# Nanobody mutations against a bacterial MalT-like TPR domain

A helical protein surface that mixes leucines and aromatic rings with charged side chains poses a problem of fit. A binder must cover the nonpolar groups closely while leaving the polar ones either paired or open to water. The target here is a bacterial MalT-like TPR region domain-containing protein, possibly a single domain of it, and the binder is a 125-residue nanobody. All structures and binding effects described here are inferred by computation, and none is measured.

Target sequence: MARNNAERFYTPELYRLKGELLLQSNMVSTEEAEVCFRQALEIARKQQAKSLELRAALSVARLWQLQGKQEAARQILVATYRWFTEGFATLDLQDARALLEVLQ

Starting nanobody: QVQLVESGGGSVQAGGSLRLSCVASGDTSNIAFYGWFRQAPGKEREGVAALYTPYGSTYYADSVKGRFTVSLDNAKNTVYLQMNSLKPEDTALYYCAAITRRSILDPKNPDFEYWGQGTQVTVSA

Modelled complex:
Amino acid sequence: MARNNAERFYTPELYRLKGELLLQSNMVSTEEAEVCFRQALEIARKQQAKSLELRAALSVARLWQLQGKQEAARQILVATYRWFTEGFATLDLQDARALLEVLQ
Amino acid sequence: QVQLVESGGGSVQAGGSLRLSCVASGDTSNIAFYGWFRQAPGKEREGVAALYTPYGSTYYADSVKGRFTVSLDNAKNTVYLQMNSLKPEDTALYYCAAITRRSILDPKNPDFEYWGQGTQVTVSA
Repeated sequence: MARNNAERFYTPELYRLKGELLLQSNMVSTEEAEVCFRQALEIARKQQAKSLELRAALSVARLWQLQGKQEAARQILVATYRWFTEGFATLDLQDARALLEVLQ
Repeated sequence: QVQLVESGGGSVQAGGSLRLSCVASGDTSNIAFYGWFRQAPGKEREGVAALYTPYGSTYYADSVKGRFTVSLDNAKNTVYLQMNSLKPEDTALYYCAAITRRSILDPKNPDFEYWGQGTQVTVSA
């Protein structure tokens, strides 16, 4: 079965954005938004799309931080952040480091 | 209710540059993502670049990173694809695509919904 990863590199970001839009609407529970962020995270992992995986983990961590779940937020973000060995000048990795410092 | 019209395609020698334009009209305030896709003869359509409108965040396929740049002029509702250091392998029909906030919220799998007719890019060796 041929893979067409180039056409679908954006899919995790679409699910992450769906979650963000649900939060902005105030029309549904934060549980539905979290489901979307986790879908984004899972798809990015399957695609080995490290930058999008981190971005999805950031969305989950920020939501959990707002809910007072600081240790869970830290754990999910650390697990993804520690996987990186390069690219630390990117905004996503800078944001991840900053959030981890707050979650200590 | 979004219409997309591409322009700027043409023929160029390898190493050259082209700038594609995509003018969006209709309900453009609800566009969340623009994408550029391409389809070479005998191949499946592939994603090239994408742009998230609220923050201007950009995404690129590995094959074009460092050579192509996507950008948006909100005042003109126009998304651009600057293509530098072109290779014969970049020869394809290039499509502009968009997804709206409503389409992202669709309970099924969100994906690009609106498509232009395409503009041809031909790169000679």

Residues are numbered sequentially along each chain, without an antibody numbering scheme. Each trial makes one mutation in the reference, meaning the best design up to that point. The first reference is the starting nanobody, which has no reliably predicted position on the target.

## The CDR loops

In trial 1, A50L in CDR2 gives weaker predicted binding than the reference. Leucine adds a branched hydrocarbon where alanine has only a methyl group. Neither version settles on the target in the model, so no contact accounts for the loss, and alanine stays.

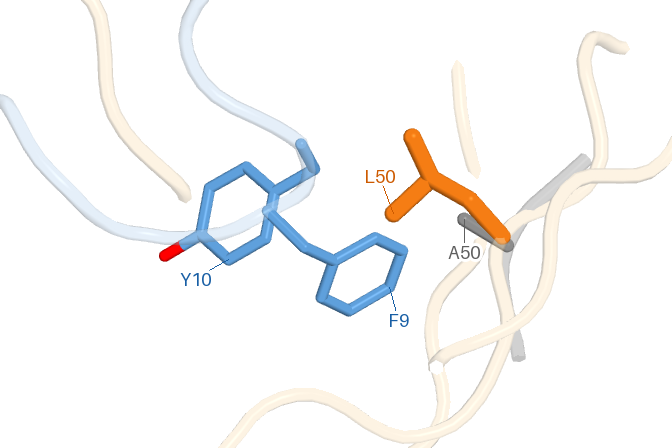
A50L near target F9 and Y10, with the old side chain in gray, the new one in orange and target residues in blue. Throughout, dashed lines are the polar contacts of just the one model drawn; the description keeps to bonds found in a majority of the models.

With R101E in CDR3, the binder of trial 2 is predicted to grip the target about as well as before. The mutation reverses a charge, and the new glutamate only grazes target L21. The reference offers no dependable contacts for comparison, and with no apparent gain from the acid, arginine is retained.

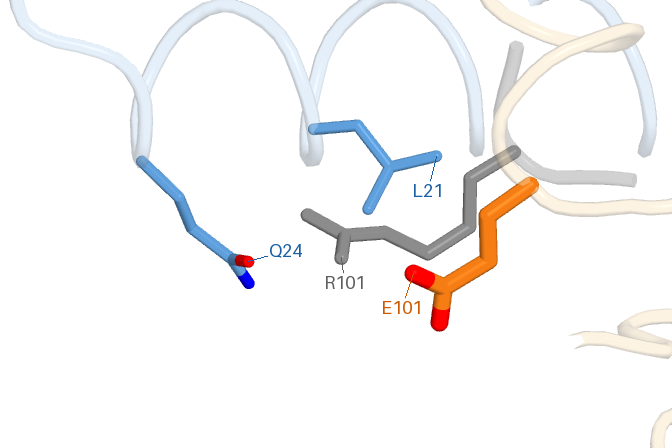
R101E with target L21 and Q24.

In trial 3, our model suggests that I99N in CDR3 hinders recognition of the target. A nonpolar side chain becomes a polar amide, which could disturb packing at the base of the loop. This is conjecture, since the placement is uncertain both before and after. The mutation is dropped.

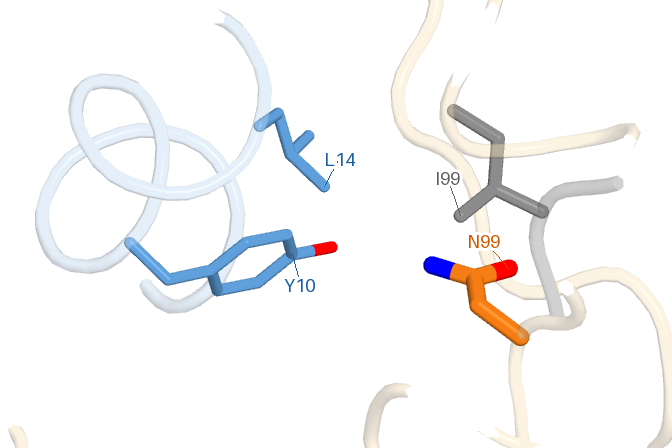
I99N with target Y10 and L14.

With S57F in place in CDR2, trial 4 is expected to engage the target as well as the reference does. Replacing a small hydroxyl with an aromatic ring leaves the binding mode unresolved, and the reference is unchanged.

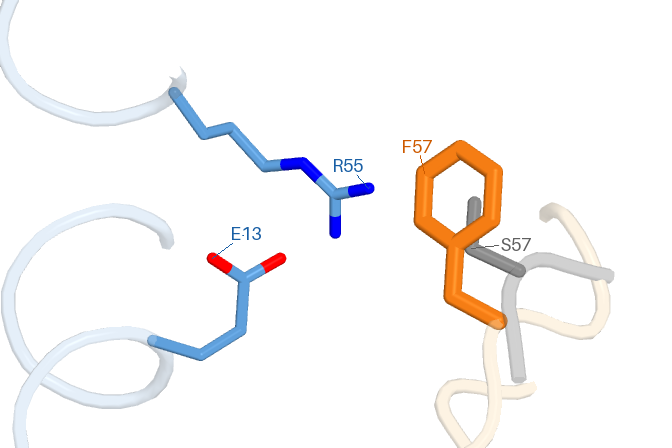
S57F with target E13 and R55.

Trial 5 compares F33R in CDR1 with the reference, and predicted binding is weaker. A long, positively charged side chain is harder to bury than a phenyl ring, but neither complex is defined well enough to show whether that is the cause. Phenylalanine stays.

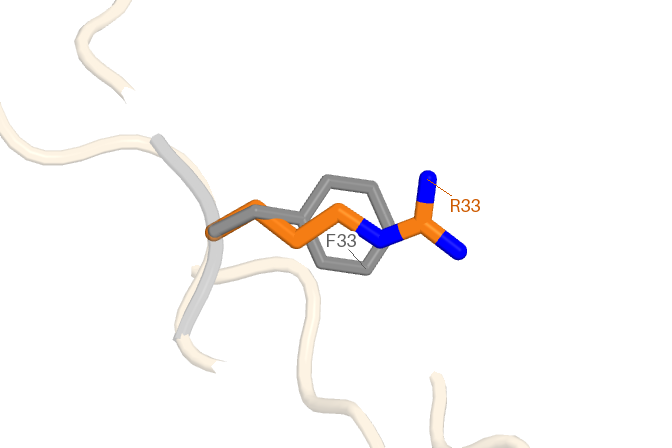
F33R, with the old binder laid onto the new pose and no target residue close enough to be drawn.

With N109W in CDR3, the modelled grip in trial 6 is about the same. The large indole ring offers much more surface than asparagine, yet the nanobody still finds no convincing position on the target. The starting sequence remains the reference.

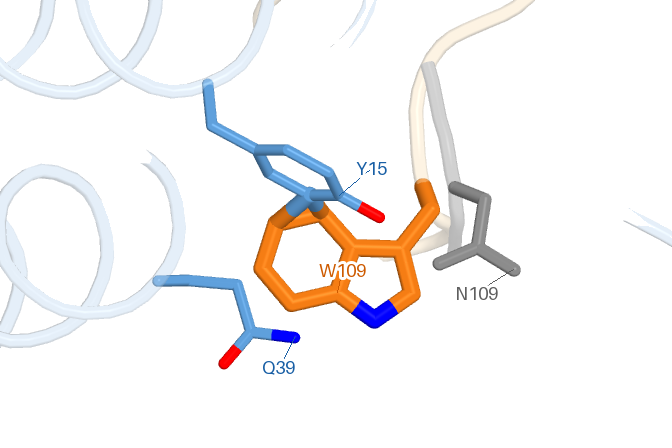
N109W with target Y15 and Q39.

## CDR2 and the polar contacts of CDR3

In trial 7, our model suggests that Y52G in CDR2 enhances recognition of the target. The tyrosine version has no reliable placement, and the glycine itself makes no persistent contact with the target. The benefit therefore probably comes from removing a ring that obstructs the approach, or from freeing the CDR2 backbone. Y52G is carried forward as the new reference.

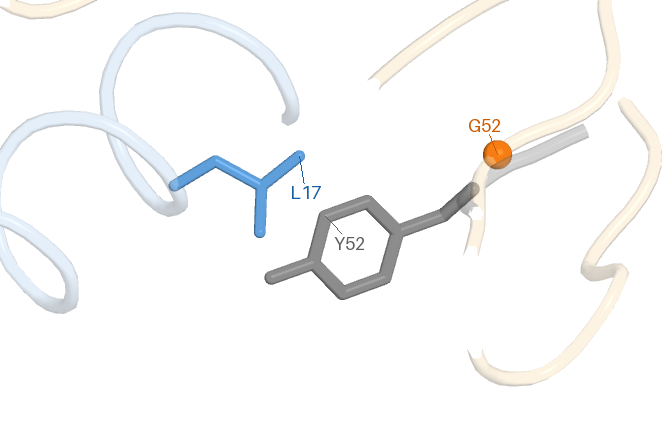
Y52G with target L17.

With S57G in place, trial 8 is predicted to engage the target as well as this reference. Serine and glycine both just brush target R55, so the hydroxyl appears to contribute little in this setting. Serine is kept.

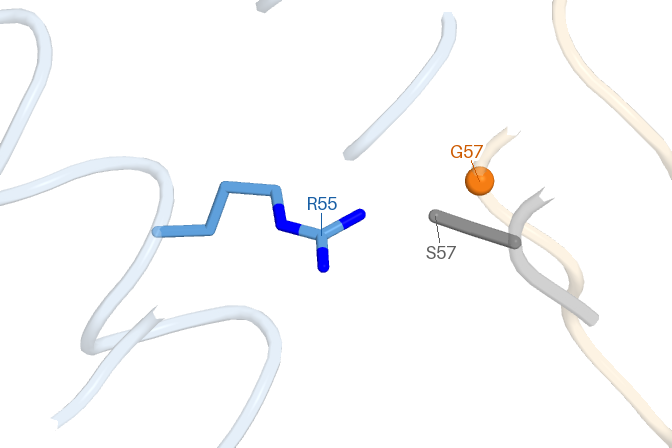
S57G with target R55.

Trial 9 sets N109D against the reference, and predicted binding is stronger. The binder's asparagine hydrogen-bonds to target Y15, while aspartate keeps that bond and also packs against the tyrosine. A carboxylate is a good acceptor for a phenolic hydroxyl, which may help here, although the contact change is modest. N109D joins the reference.

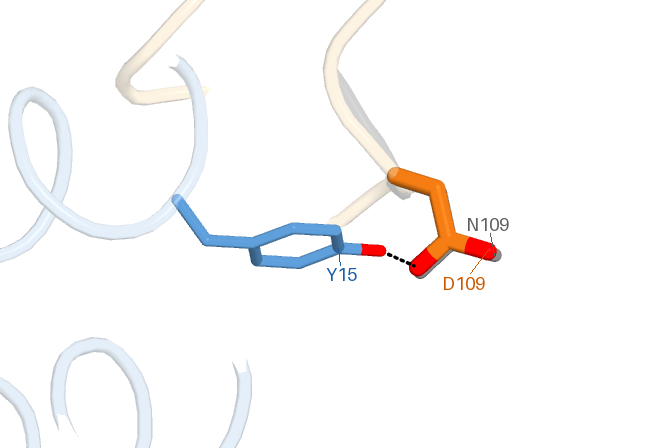
N109D with target Y15.

With S57M, the binder of trial 10 has about the same computed grip. Serine hydrogen-bonds to target R55 in this comparison, whereas methionine lies against that arginine, whose long side chain offers nonpolar surface as well as charge. Binder F33 also loses its packing on target Y10. The exchange brings no net advantage and is not adopted.

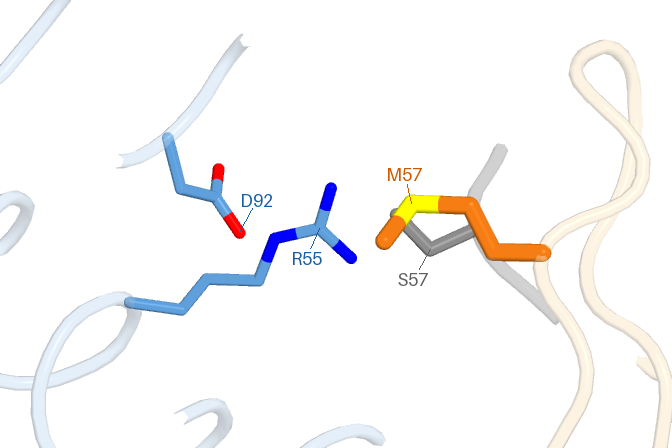
S57M with target R55 and D92.

## The leucine-rich helix and its surroundings

In trial 11, our model suggests that I104L in CDR3 improves recognition of the target. Isoleucine packs against target L17, K18 and L21. Leucine retains the L21 contact, and its backbone forms a hydrogen bond to K18. The two residues are isomers, so shape is the likely cause: moving the branch away from the main chain may let the loop sit more comfortably on the helix. I104L is carried forward.

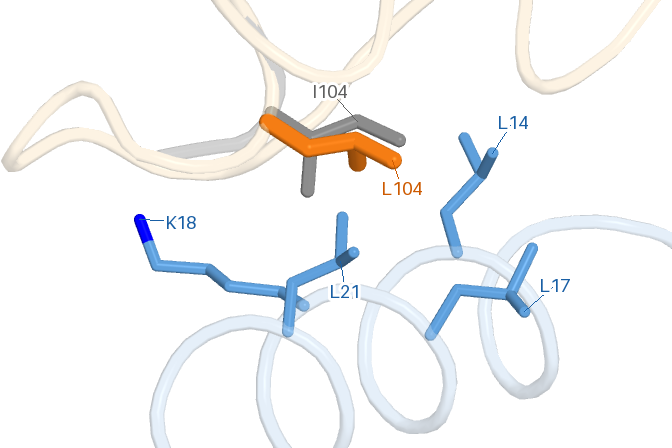
I104L with target L14, L17, K18 and L21.

With S57G applied to the updated reference, trial 12 is predicted to engage the target less well. Position 57 grazes target R55 both before and after, so its own contacts do not explain the decline.

The differences lie in CDR3. The backbones of binder L104 and K108 lose their hydrogen bonds to target K18, and binder D109 stops packing on target Y15. In exchange, L104 reaches target L14 and binder D111 hydrogen-bonds to target Y10. Glycine may allow a shift that costs more now that N109D and I104L are present. A mutation that is neutral in trial 8 is thus unfavorable in this background, and serine stays.

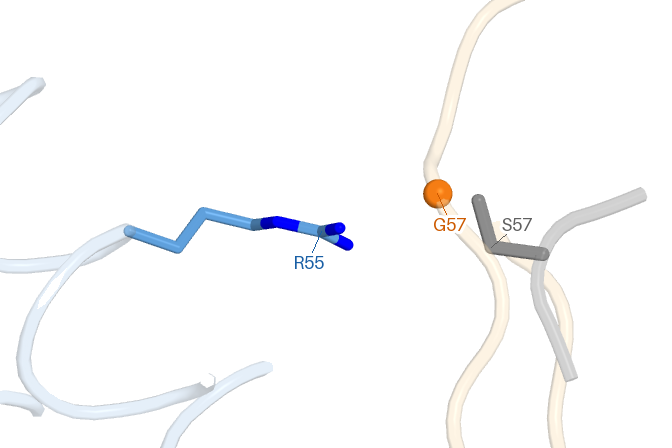
S57G with target R55.

Trial 13 compares F33A in CDR1 with the reference, and predicted binding is stronger. Phenylalanine packs on target E13, L14 and L17, while alanine only skims Y10, L14 and L17. Other parts of the binder rearrange: framework F37 moves from target Y10 to F9, framework R45 gains a salt bridge with target E7, and A50 packs on target Y10. Binder Y59 gives up its packing on target E13 and its hydrogen bond to R55.

The ring apparently makes local contacts at the expense of a better overall seating. The poor prediction for arginine in trial 5 is compatible with a preference for a small residue here. F33A enters the reference.

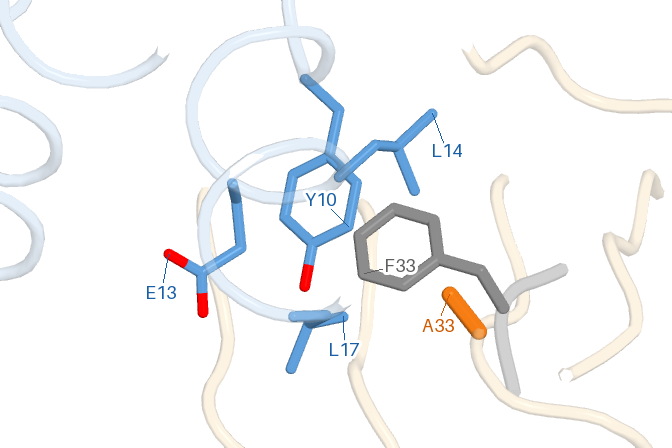
F33A with target Y10, E13, L14 and L17.

## The aromatic patch and the interface rim

With T58S in CDR2, the binder of trial 14 is expected to hold the target about equally well. Both residues hydrogen-bond to target R55 through the backbone, which plausibly explains why losing a side-chain methyl group matters little. Threonine is retained.

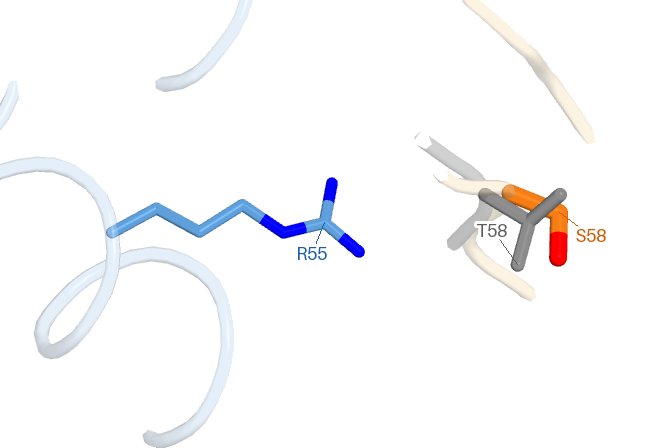
T58S with target R55.

In trial 15, our model suggests that G52L severely hinders recognition of the target. In the current reference, the glycine backbone hydrogen-bonds to target Y10. Leucine loses that bond and packs on target E13 and L17 instead. Binder F37 slips from target F9 back to Y10, the salt bridge between binder R45 and target E7 breaks, and binder G47 loses its main-chain hydrogen bond to target A6.

Binder Y59 regains its bond to target R55 and binder A61 meets target F9, but these gains evidently fall far short. Together with the tyrosine result, this implies that bulk at binder position 52 prevents a close fit. Glycine stays.

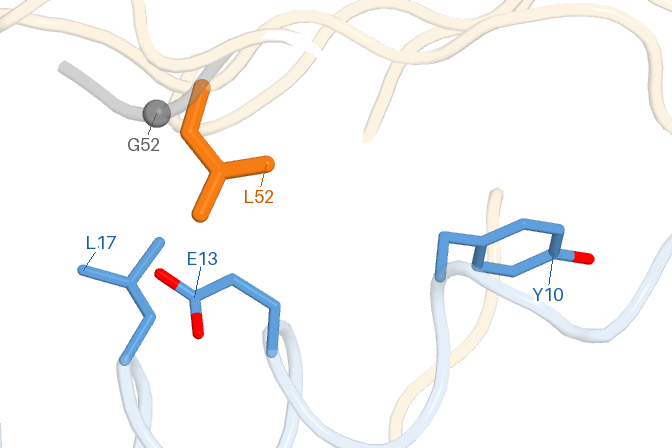
G52L with target Y10, E13 and L17.

With D109N in place, trial 16 is predicted to engage the target as well as the reference. Both residues hydrogen-bond to target Y15, and this time it is asparagine that also packs on the ring. The advantage of aspartate in trial 9 therefore seems to depend on the background, and neither its charge nor that packing offers a general explanation. Aspartate is kept.

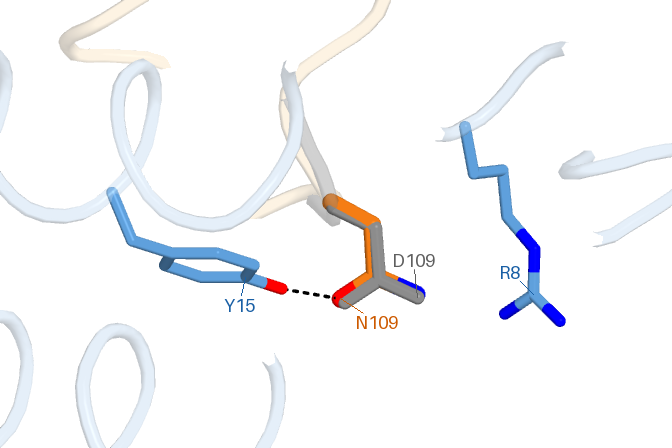
D109N with target R8 and Y15.

Trial 17 sets Y59S in CDR2 against the reference, and predicted binding is weaker. The binder's tyrosine packs on target F9, Y10 and L52, whereas serine keeps only the Y10 contact. A broad ring appears to be needed to span this aromatic and aliphatic patch, so here a smaller residue removes useful surface. Tyrosine stays.

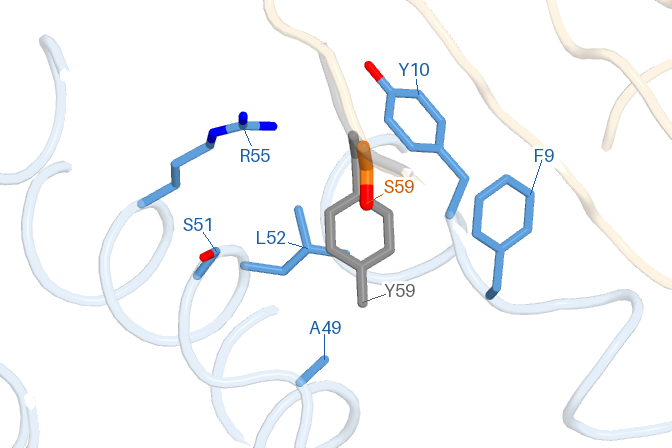
Y59S with target F9, Y10, A49, S51, L52 and R55.

With L105A in CDR3, the modelled grip in trial 18 is about the same. Leucine packs on target L21 and L22, while alanine makes only glancing contact with L21. Binder L104 also loses its packing on target L14, but the backbone of binder K108 gains a hydrogen bond to target K18. The loop may be adjusting enough to offset the lost nonpolar contact. The mutation is not adopted.

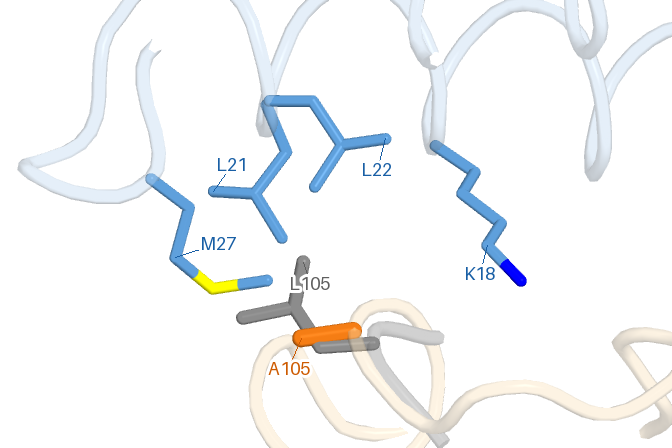
L105A with target K18, L21, L22 and M27.

## The assembled interface

The best design is the one from trial 13, carrying F33A, Y52G, I104L and N109D. It is predicted to bind far better than the starting nanobody, and its interface is modelled with confidence.

Final nanobody: QVQLVESGGGSVQAGGSLRLSCVASGDTSNIAAYGWFRQAPGKEREGVAALGTPYGSTYYADSVKGRFTVSLDNAKNTVYLQMNSLKPEDTALYYCAAITRRSLLDPKDPDFEYWGQGTQVTVSA

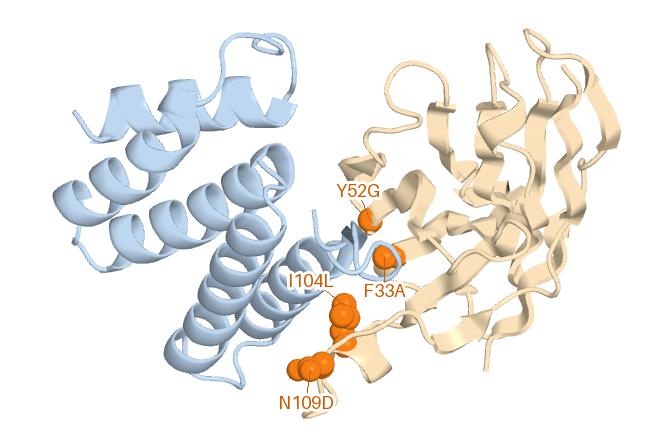
The whole final complex, with the target in pale blue, the binder in pale orange and the side chains that differ from the start as orange spheres.

The predictions favor a binder that covers two nonpolar regions. The first centers on target F9 and Y10, which are met by binder F37, A50 and Y59, with F112 reaching Y10 and L14. The trials support an aromatic ring at binder position 59 and alanine over leucine at 50. The second comprises target L14, L17, L21 and L22, covered by binder R101, L104, L105 and P110. Leucine is preferred to isoleucine at 104, while 105 tolerates alanine.

Polar contacts surround this core, many of them made by the binder's main chain: G47 to target A6, G52 to Y10, T58 to R55 and D106 to K18. Among the binder's side chains, R45 pairs with target E7 and D109 hydrogen-bonds to target Y15, a role that asparagine fills equally well in the final background. The framework therefore forms part of the predicted binding surface, although its residues are not varied in these trials.

Above all, the predictions favor leaving room, with glycine at binder position 52 and alanine at 33. They disfavor bulky residues at those positions, even ones that make contacts of their own, as well as trimming Y59 to serine or placing glycine at 57 once N109D and I104L are present. More tentatively, since the evidence comes from unresolved complexes, they also disfavor replacing binder I99 with asparagine.